The target was ribosome recycling factor from Vibrio.

Target sequence: MTETTLTIPLPSLIHRIGGMQTKALKMVATQHQCELKRVRRSRNWQLQGEALHIEQFYRQCQQQSPDTLKFVINKIAPVLAQNQTLLEPLADKLQRLLREQPNLTLSELMAQTQCTVQQARQARFAVEE

Starting nanobody, numbered sequentially along the chain: QVQLQESGGGLVQAGGSLRLSCAASGNSLDEYATGWYRQAPGKEREFVAGINVFGSTNYADSVKGRFTISRDNAKNTVYLQMNSLKPEDTAVYYCAVSRNMLTKGRLSYDYWGQGTQVTVSS

The predicted pose of the binder on its target:
């Protein structure tokens, strides 16, 4: 379940935002089920997490401290822009998969996405109408 | 789990100043957004001031320029400095803490203090 995981490099993070802000940012990342950690033997940091969790973390940074966290925000934004399909709501994803693969069975759709049978049926109904 | 204790309220003449304190025990306040709220008799509780986990502050329009919120992590305490007090500032003042994250969309606070009375005489 890591195929939707994004990694955002944050070079020299402490020099950019300070140690206190880095500590707060790490705590907030964990609350969004993301991981902010220092790359071993370097001044560089990495943010890792599922795309949707990264987007939620990004929104909190923008809302709560846009000036102080500008460096972090500017590093996350292009990664989210390049990975828009990973932010797709489940219903839209299911419909897109059925349109792209007309022979896909509902069982195969459920195995790929881990949706419920009702979600799969709703998506097939929506595509056929 | 956090326990909050307000102090510093009292009676003051209009134009005067008070400093409210919100001391926390249990967990560190640097893990929470902290806010001050107030409730006058017969009125709804209203937001006064807040400080988030990154240290950014926010104020109600009615108190901007007069009130200042701050946090002392070493003392695990949040303060509200209230200057140029007016009779309409009379209320019970509460501190509250929240882990409210944008993805949850919740506006509720996790823990509230007991409140401290502020009375501003004309």
């Amino acid at each position: 379940m890591t195929e939707t995981t994004l990694t955002i490099p944050l070079p020299s993070l402490i020099h950019r935002i300070g140690g206190m802000q880095t500590k707060a940012l790490k705590m907030v990342a964990t609350q969004h089920q993301c991981e902010l950690k220092r790359v071993r033997r370097s001044r560089n940091w990495q943010l890792q997490g599922e795309a949707l969790h990264i987007e939620q973390f990004y929104r909190q940074c923008q809302q709560q401290s846009p000036d102080t966290l500008k460096f972090v925000i500017n590093k996350i934004a292009p990664v989210l822009a390049q990975n828009q399909t990973l932010l797709e709501p489940l219903a839209d994803k299911l419909q897109r998969l059925l349109r792209e693969q007309p022979n896909l069975t509902l069982s195969e759709l459920m195995a790929q996405t881990q949706c419920t049978v009702q979600q799969a049926r709703q998506a097939r109904f929506a595509v056929e109408e | 789990q956090v326990q909050l204790q307000e102090s510093g309220g009292g009676l003051v003449q209009a134009g005067g100043s008070l400093r409210l304190s919100c001391a926390a025990s249990g967990n560190s306040l640097d893990e929470y957004a902290t806010g001050w709220y107030r409730q006058a008799p017969g009125k709804e509780r209203e937001f006064v001031a807040g400080i988030n986990v990154f240290g950014s502050t926010n104020y109600a329009d009615s108190v901007k320029g007069r009130f200042t919120i701050s946090r002392d992590n070493a003392k695990n305490t949040v303060y509200l400095q209230m200057n140029s007090l007016k009779p309409e500032d009379t209320a019970v003042y509460y501190c509250a803490v929240s882990r409210n994250m944008l993805t949850k969309g919740r506006l509720s606070y996790d823990y509230w203090g007991q409140g401290t009375q502020v009375t501003v005489s004309s």

All structures and changes in binding described here were computed, and none was checked by experiment.

## Variant 1

Changing binder glutamate 31 to lysine and phenylalanine 54 to isoleucine reduced predicted binding relative to the starting design, which remained the incumbent. Originally, Glu31 in CDR1 lay against target Met27. Phe54 in CDR2 contacted target Ala24, Leu25, Val28, Gln64, Ser65 and Leu69, and its backbone hydrogen-bonded to Gln21. The variant could not be placed reliably. Isoleucine may fill this largely nonpolar patch less well than a flat ring, although the edits were not separated.

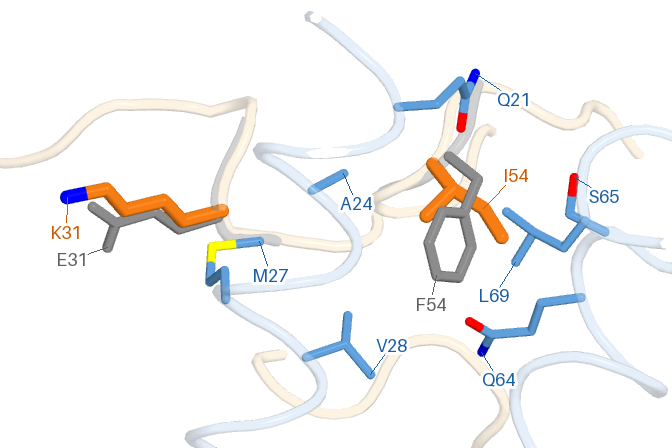
Phenylalanine 54 to isoleucine and glutamate 31 to lysine on the incumbent's pose, with old side chains gray, new ones orange, and target residues including Ala24, Met27 and Val28 blue. Each close-up shows one of several predicted models, with close polar atoms joined by dashes; only those that persist from model to model count as bonds in the text.

## Variant 2

The combination of binder phenylalanine 54 to histidine, serine 56 to histidine and methionine 101 to alanine scored below the incumbent. Ser56 in CDR2 had hydrogen-bonded to the backbone of target Gln64, while Met101 in CDR3 only grazed target Gln60. No dependable complex emerged, but a polar histidine plausibly suits the patch around binder position 54 poorly.

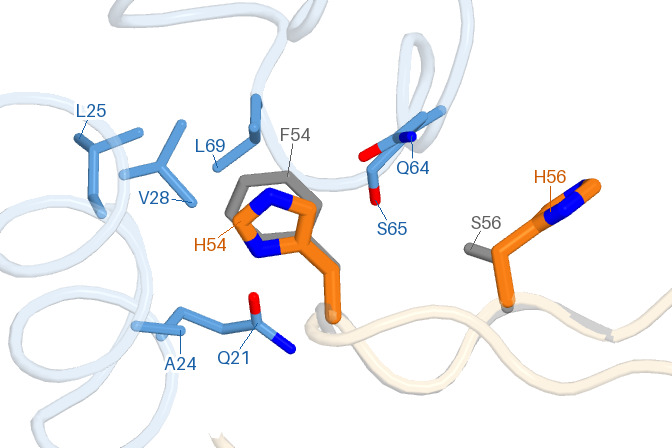
Phenylalanine 54 to histidine and serine 56 to histidine, overlaid on the incumbent's pose near target Val28, Gln64 and Ser65.

## Variant 3

Editing binder valine 53 to leucine, serine 56 to glycine and leucine 102 to methionine was predicted to diminish binding. Val53 had rested against target Met27, and Leu102 against target Gln60. The edits reshaped both nonpolar side chains and removed the Ser56 hydroxyl, but the resulting geometry was too uncertain to show which mattered.

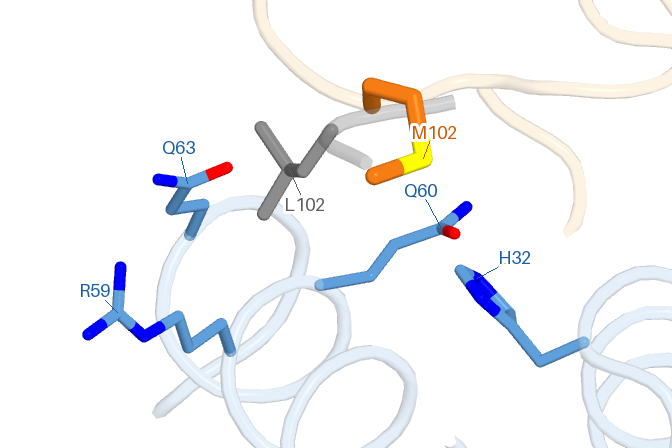
Leucine 102 to methionine, with target His32, Arg59, Gln60 and Gln63.

## Variant 4

Binder phenylalanine 54 to leucine, methionine 101 to tyrosine and leucine 102 to isoleucine were together computed to be unfavorable. The new contacts could not be assigned. Leucine kept position 54 hydrophobic, so the size or shape of the ring may matter, though the two CDR3 edits near target Gln60 could also account for the loss.

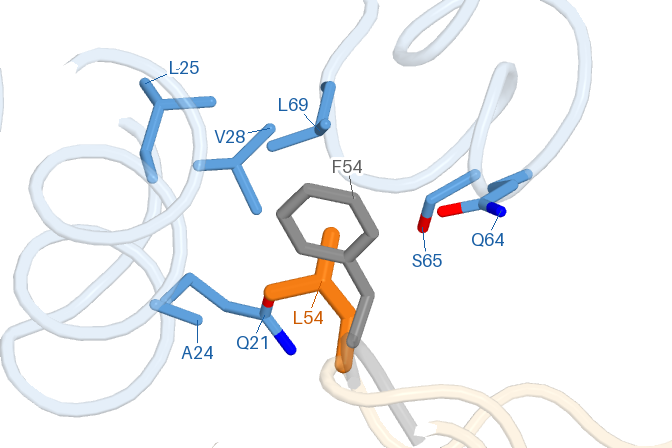
Phenylalanine 54 to leucine, superimposed on the incumbent's pose beside target Ala24, Leu25, Val28 and Leu69.

## Variant 5

The single binder edit lysine 104 to alanine improved predicted binding and was carried forward. Lys104 in CDR3 had made no stable target contact, whereas Ala104 hydrogen-bonded through its backbone to target Gln64. The binder also shifted. Its Asn52 exchanged contacts with target Gln64 for a hydrogen bond to Ser65, and its Phe54 left target Gln64 while gaining packing against Gln21 and Thr68. Because the new bond at position 104 used the backbone, the benefit was probably indirect: removing a long, charged side chain may have let the loop settle differently.

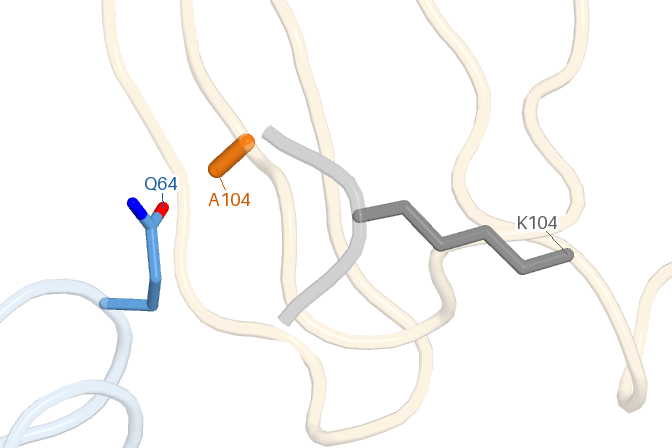
Lysine 104 to alanine near target Gln64, with the previous binder laid onto the new pose.

## Variant 6

Predicted binding was greatly reduced by changing binder glutamate 31 to glycine and phenylalanine 54 to tryptophan. In the incumbent, Glu31 met target Met27, and Phe54 sat among target Gln21, Ala24, Leu25, Val28, Thr68 and Leu69. Glycine offers no side chain for packing and tryptophan may be too bulky, but there was no trustworthy pose to support either explanation.

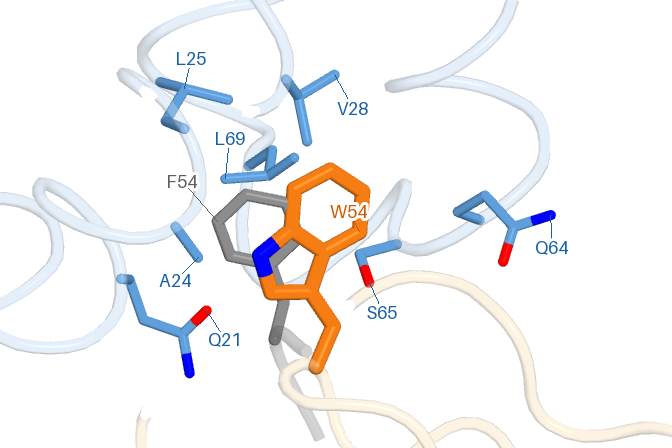
Phenylalanine 54 to tryptophan, with target residues including Ala24, Leu25, Val28 and Leu69.

## Variant 7

On its own, binder phenylalanine 54 to valine scored far below the incumbent. No well-defined binding mode remained. This variant isolated position 54 and suggested that a short, branched side chain cannot span the surface that the ring covered, from target Ala24 and Val28 to Leu69.

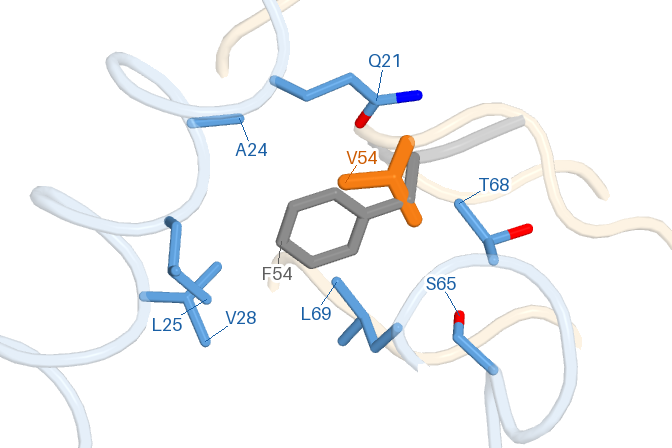
Phenylalanine 54 to valine, placed on the incumbent's pose near target Ala24, Val28, Thr68 and Leu69.

## Variant 8

Pairing binder asparagine 52 to aspartate with phenylalanine 54 to tryptophan was predicted to be strongly deleterious. Asn52 had hydrogen-bonded to target Ser65, and aspartate would add a charge while removing the amide donor. The pose was uncertain. Both tryptophan variants fared badly, consistent with a size limit at position 54, although each carried a second edit.

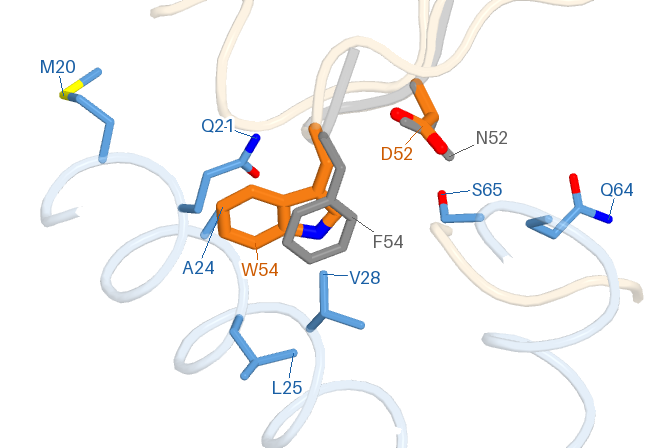
Phenylalanine 54 to tryptophan and asparagine 52 to aspartate on the incumbent's pose, beside target Gln21, Val28 and Ser65.

## Variant 9

With binder glutamate 31 to tyrosine, methionine 101 to histidine and threonine 103 to glutamine, predicted binding was sharply reduced. In this incumbent, Met101 lay against target Met27, Val28 and Gln31, with a backbone hydrogen bond to Gln31, while binder Thr103 only brushed target Gln64. Histidine may fit this helical surface less well than flexible methionine, but three simultaneous edits and an unreliable pose left the cause open.

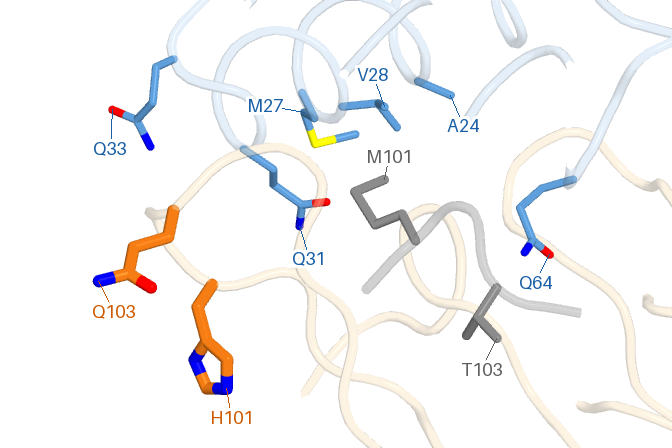
Methionine 101 to histidine and threonine 103 to glutamine on the incumbent's pose, near target Met27, Gln31 and Gln64.

## Variant 10

Changing binder asparagine 100 to alanine and methionine 101 to proline was computed to be highly unfavorable. Asn100 had made only marginal contact with target Gln31. Proline restricts the backbone and lacks an amide hydrogen, so it may have disturbed the loop's hydrogen bond to that same residue. The variant could not be positioned well enough to tell.

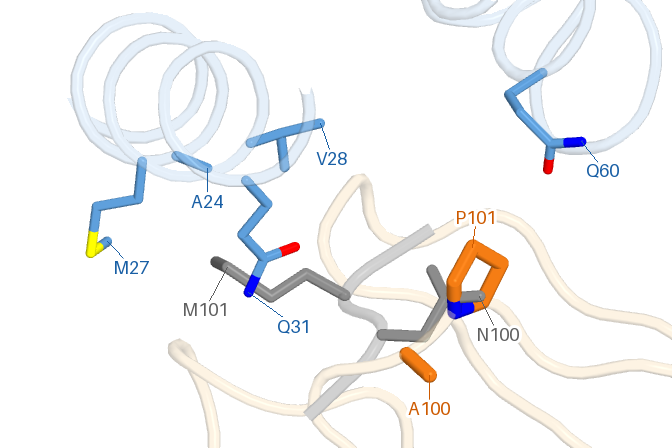
Methionine 101 to proline and asparagine 100 to alanine, overlaid on the incumbent's pose near target Met27, Val28 and Gln31.

## Variant 11

The binder carrying serine 56 to glycine and methionine 101 to valine scored far below the incumbent. Ser56 had both touched and hydrogen-bonded to target Ser65. Valine may lack the reach of Met101 across target Met27, Val28 and Gln31, but no reliable structure distinguished this from an effect of losing the serine.

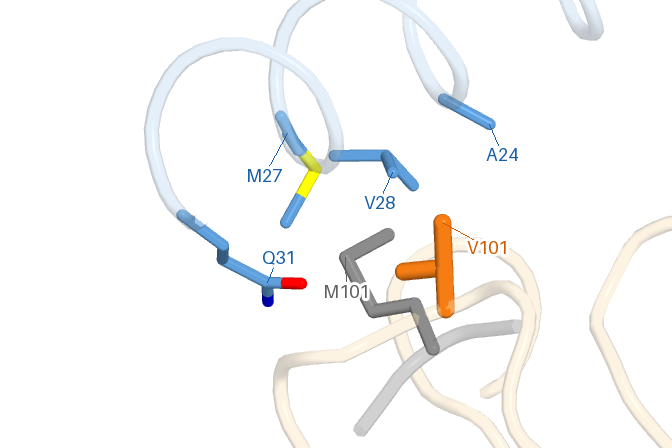
Methionine 101 to valine, with target Ala24, Met27, Val28 and Gln31.

## Variant 12

Binder glutamate 31 to leucine, methionine 101 to arginine and leucine 107 to isoleucine were together predicted to boost binding, and all three entered the incumbent. Where Glu31 had contacted target Met27, Leu31 lay against Lys23 and Ala24, whose hydrocarbon portions plausibly suit a nonpolar partner. Arg101 gave up methionine's broad contacts and only skimmed target Gln31. Ile107 lightly met target Gln64, whereas Leu107 had lacked a steady contact.

The pose shifted as well. Binder Asp30 gained packing against target Met20, and binder Asn52 returned from target Ser65 to Gln64. Packing was lost between binder Phe54 and target Thr68, and between binder Ser56 and target Ser65. Methionine at 101 was thus replaceable in this setting, although this comparison could not apportion the gain among the edits.

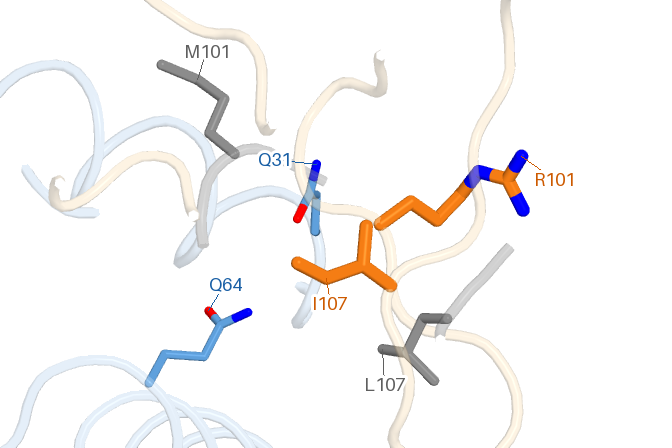
Methionine 101 to arginine and leucine 107 to isoleucine near target Gln31 and Gln64, with the previous binder laid onto the new pose.

## Variant 13

Editing binder serine 56 to glutamate, asparagine 100 to alanine and leucine 102 to alanine was predicted to diminish binding greatly. Ser56 had hydrogen-bonded to target Ser65 and the Gln64 backbone, Asn100 had hydrogen-bonded to target Gln64, and Leu102 had rested on target Gln60. The new arrangement was unresolved. The alanines probably removed two CDR3 supports, and glutamate may have crowded the target loop.

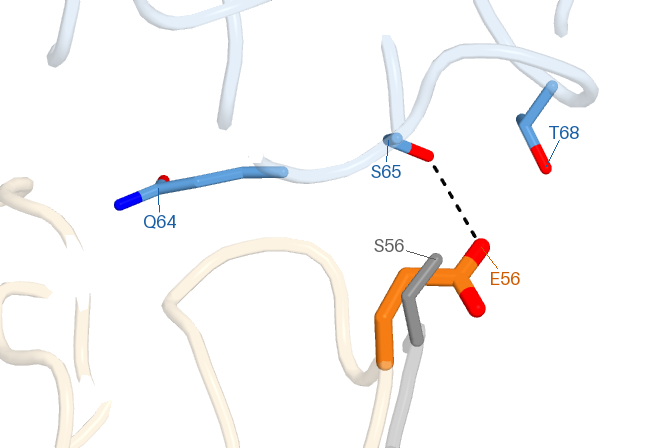
Serine 56 to glutamate, with target Gln64, Ser65 and Thr68.

## Variant 14

Binder phenylalanine 54 to isoleucine combined with leucine 102 to histidine was computed to be very unfavorable. No credible pose was obtained. As with valine, a branched side chain may have underfilled the patch around target Val28 and Leu69, while histidine could have weakened packing against target Gln60.

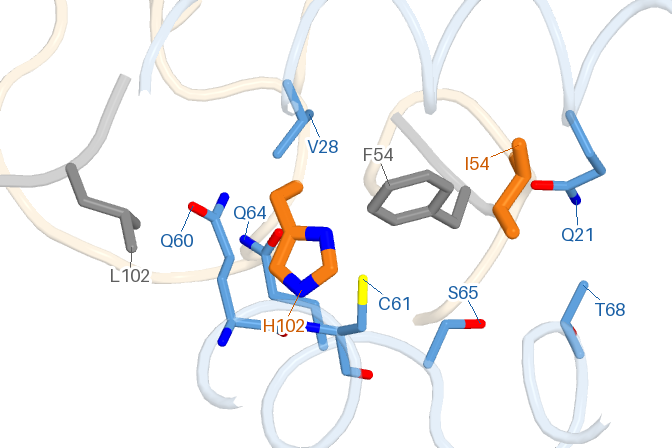
Phenylalanine 54 to isoleucine and leucine 102 to histidine on the incumbent's pose, near target Val28, Gln60 and Gln64.

## Variant 15

The binder with serine 56 to glycine and serine 98 to glycine scored far above the incumbent and replaced it. Gly56 lost the serine's hydrogen bonds to target Gln64 and Ser65, keeping only a glancing contact with Gln64. Position 98 in CDR3 had no stable target contact before or after, and binder Arg99 lost its packing against target Met27. These contacts did not explain the gain. Glycine permits backbone conformations that are difficult for other residues and may have relieved strain in either loop, but neither edit was tested alone.

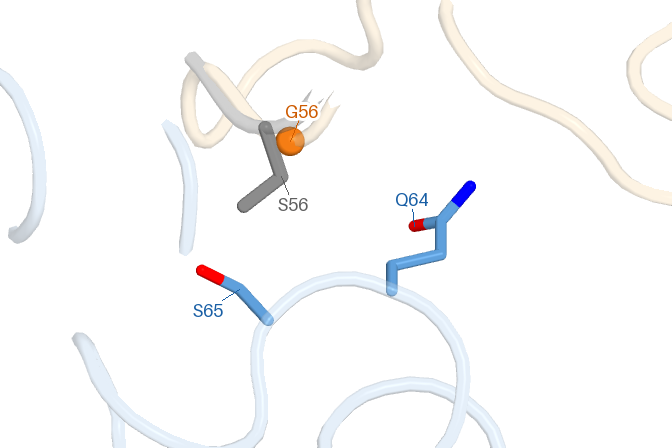
Serine 56 to glycine, with target Gln64 and Ser65.

## Variant 16

Predicted binding was much reduced by binder leucine 31 to glutamine, valine 53 to tyrosine and phenylalanine 54 to valine. All three original side chains had converged on target Ala24, and Leu31 and Val53 also shared target Met27. The variant's placement was doubtful. Valine at 54 had already been costly alone, so little could be concluded about the added polarity at 31 or bulk at 53.

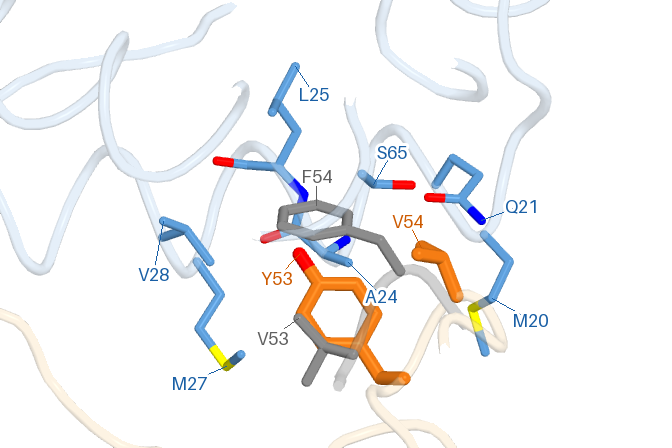
Phenylalanine 54 to valine and valine 53 to tyrosine on the incumbent's pose, beside target Ala24, Met27 and Val28.

## Variant 17

Changing binder leucine 31 to isoleucine and arginine 99 to proline was predicted to be severely deleterious. Leu31 had fitted against target Lys23, Ala24 and Met27, whereas Ile31 scarcely reached Lys23 and Met27. Pro99 only grazed target Gln31, losing the backbone hydrogen bond made by Arg99. Binder Asp30 traded packing against target Met20 for a salt bridge to Lys23. Isoleucine's different branching, proline's missing amide hydrogen, or both could explain the loss.

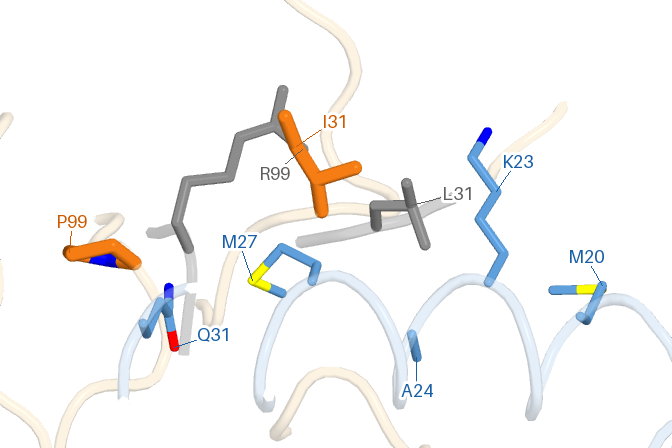
Leucine 31 to isoleucine and arginine 99 to proline, with target Met20, Lys23, Ala24, Met27 and Gln31.

## Variant 18

Reverting binder leucine 31 to glutamate, with no other edit, scored far below the incumbent. Close packing against target Lys23, Ala24 and Met27 gave way to faint contact with Lys23 and Met27. Binder Asp30 regained its salt bridge to target Lys23, but this did not compensate. The comparison isolated the value of Leu31 and suggested that well-fitted nonpolar contact matters more here than the neighboring charge pair.

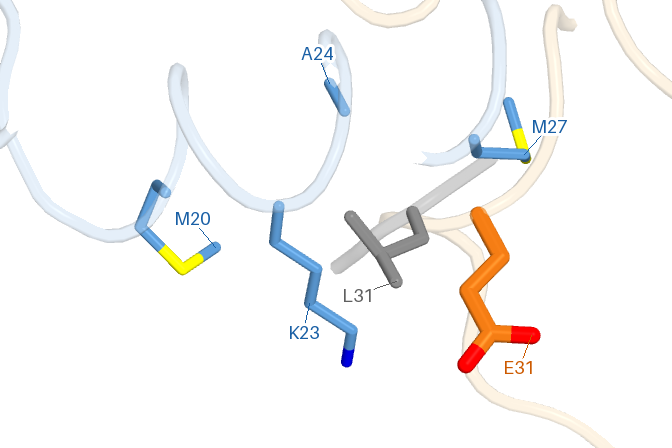
Leucine 31 to glutamate, with target Met20, Lys23, Ala24 and Met27.

## Final design and target preferences

Variant 15 was the best design overall, with predicted binding greatly improved over the start. It carried glutamate 31 to leucine, serine 56 to glycine, serine 98 to glycine, methionine 101 to arginine, lysine 104 to alanine and leucine 107 to isoleucine, and its interface was modelled with confidence.

Final sequence: QVQLQESGGGLVQAGGSLRLSCAASGNSLDLYATGWYRQAPGKEREFVAGINVFGGTNYADSVKGRFTISRDNAKNTVYLQMNSLKPEDTAVYYCAVGRNRLTAGRISYDYWGQGTQVTVSS

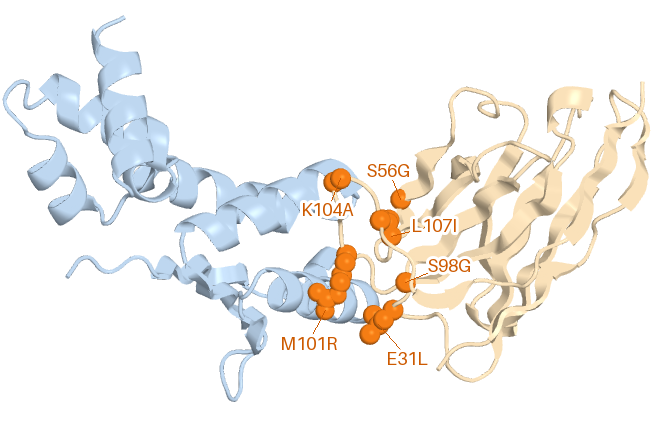
The whole final complex, with the target pale blue, the binder pale orange and side chains that differ from the start as orange spheres.

The predictions favored a nonpolar core built around binder Phe54, which covered target Gln21, Ala24, Leu25, Val28, Gln64, Ser65 and Leu69. Binder Leu31 and Val53 extended this core over target Ala24 and Met27. Around it, binder Asp30, Arg101 and Leu102 lay against target Met20, Gln31 and Gln60, respectively. Hydrogen bonds, mostly involving backbone atoms, linked the binder to the target's glutamines: Asn52 to Gln64, Phe54 to Gln21, Arg99 to Gln31, Asn100 to Gln60 and Gln64, and Gly105 to Gln63. Small residues were favored at the edges, namely alanine at binder position 104 and the glycine pair at 56 and 98.

The predictions argued most directly against valine at binder position 54 and glutamate at 31. Every other replacement of Phe54, proline at 99 or 101, and truncation of Asn100 and Leu102 also appeared only in lower-scoring variants, although always alongside other edits.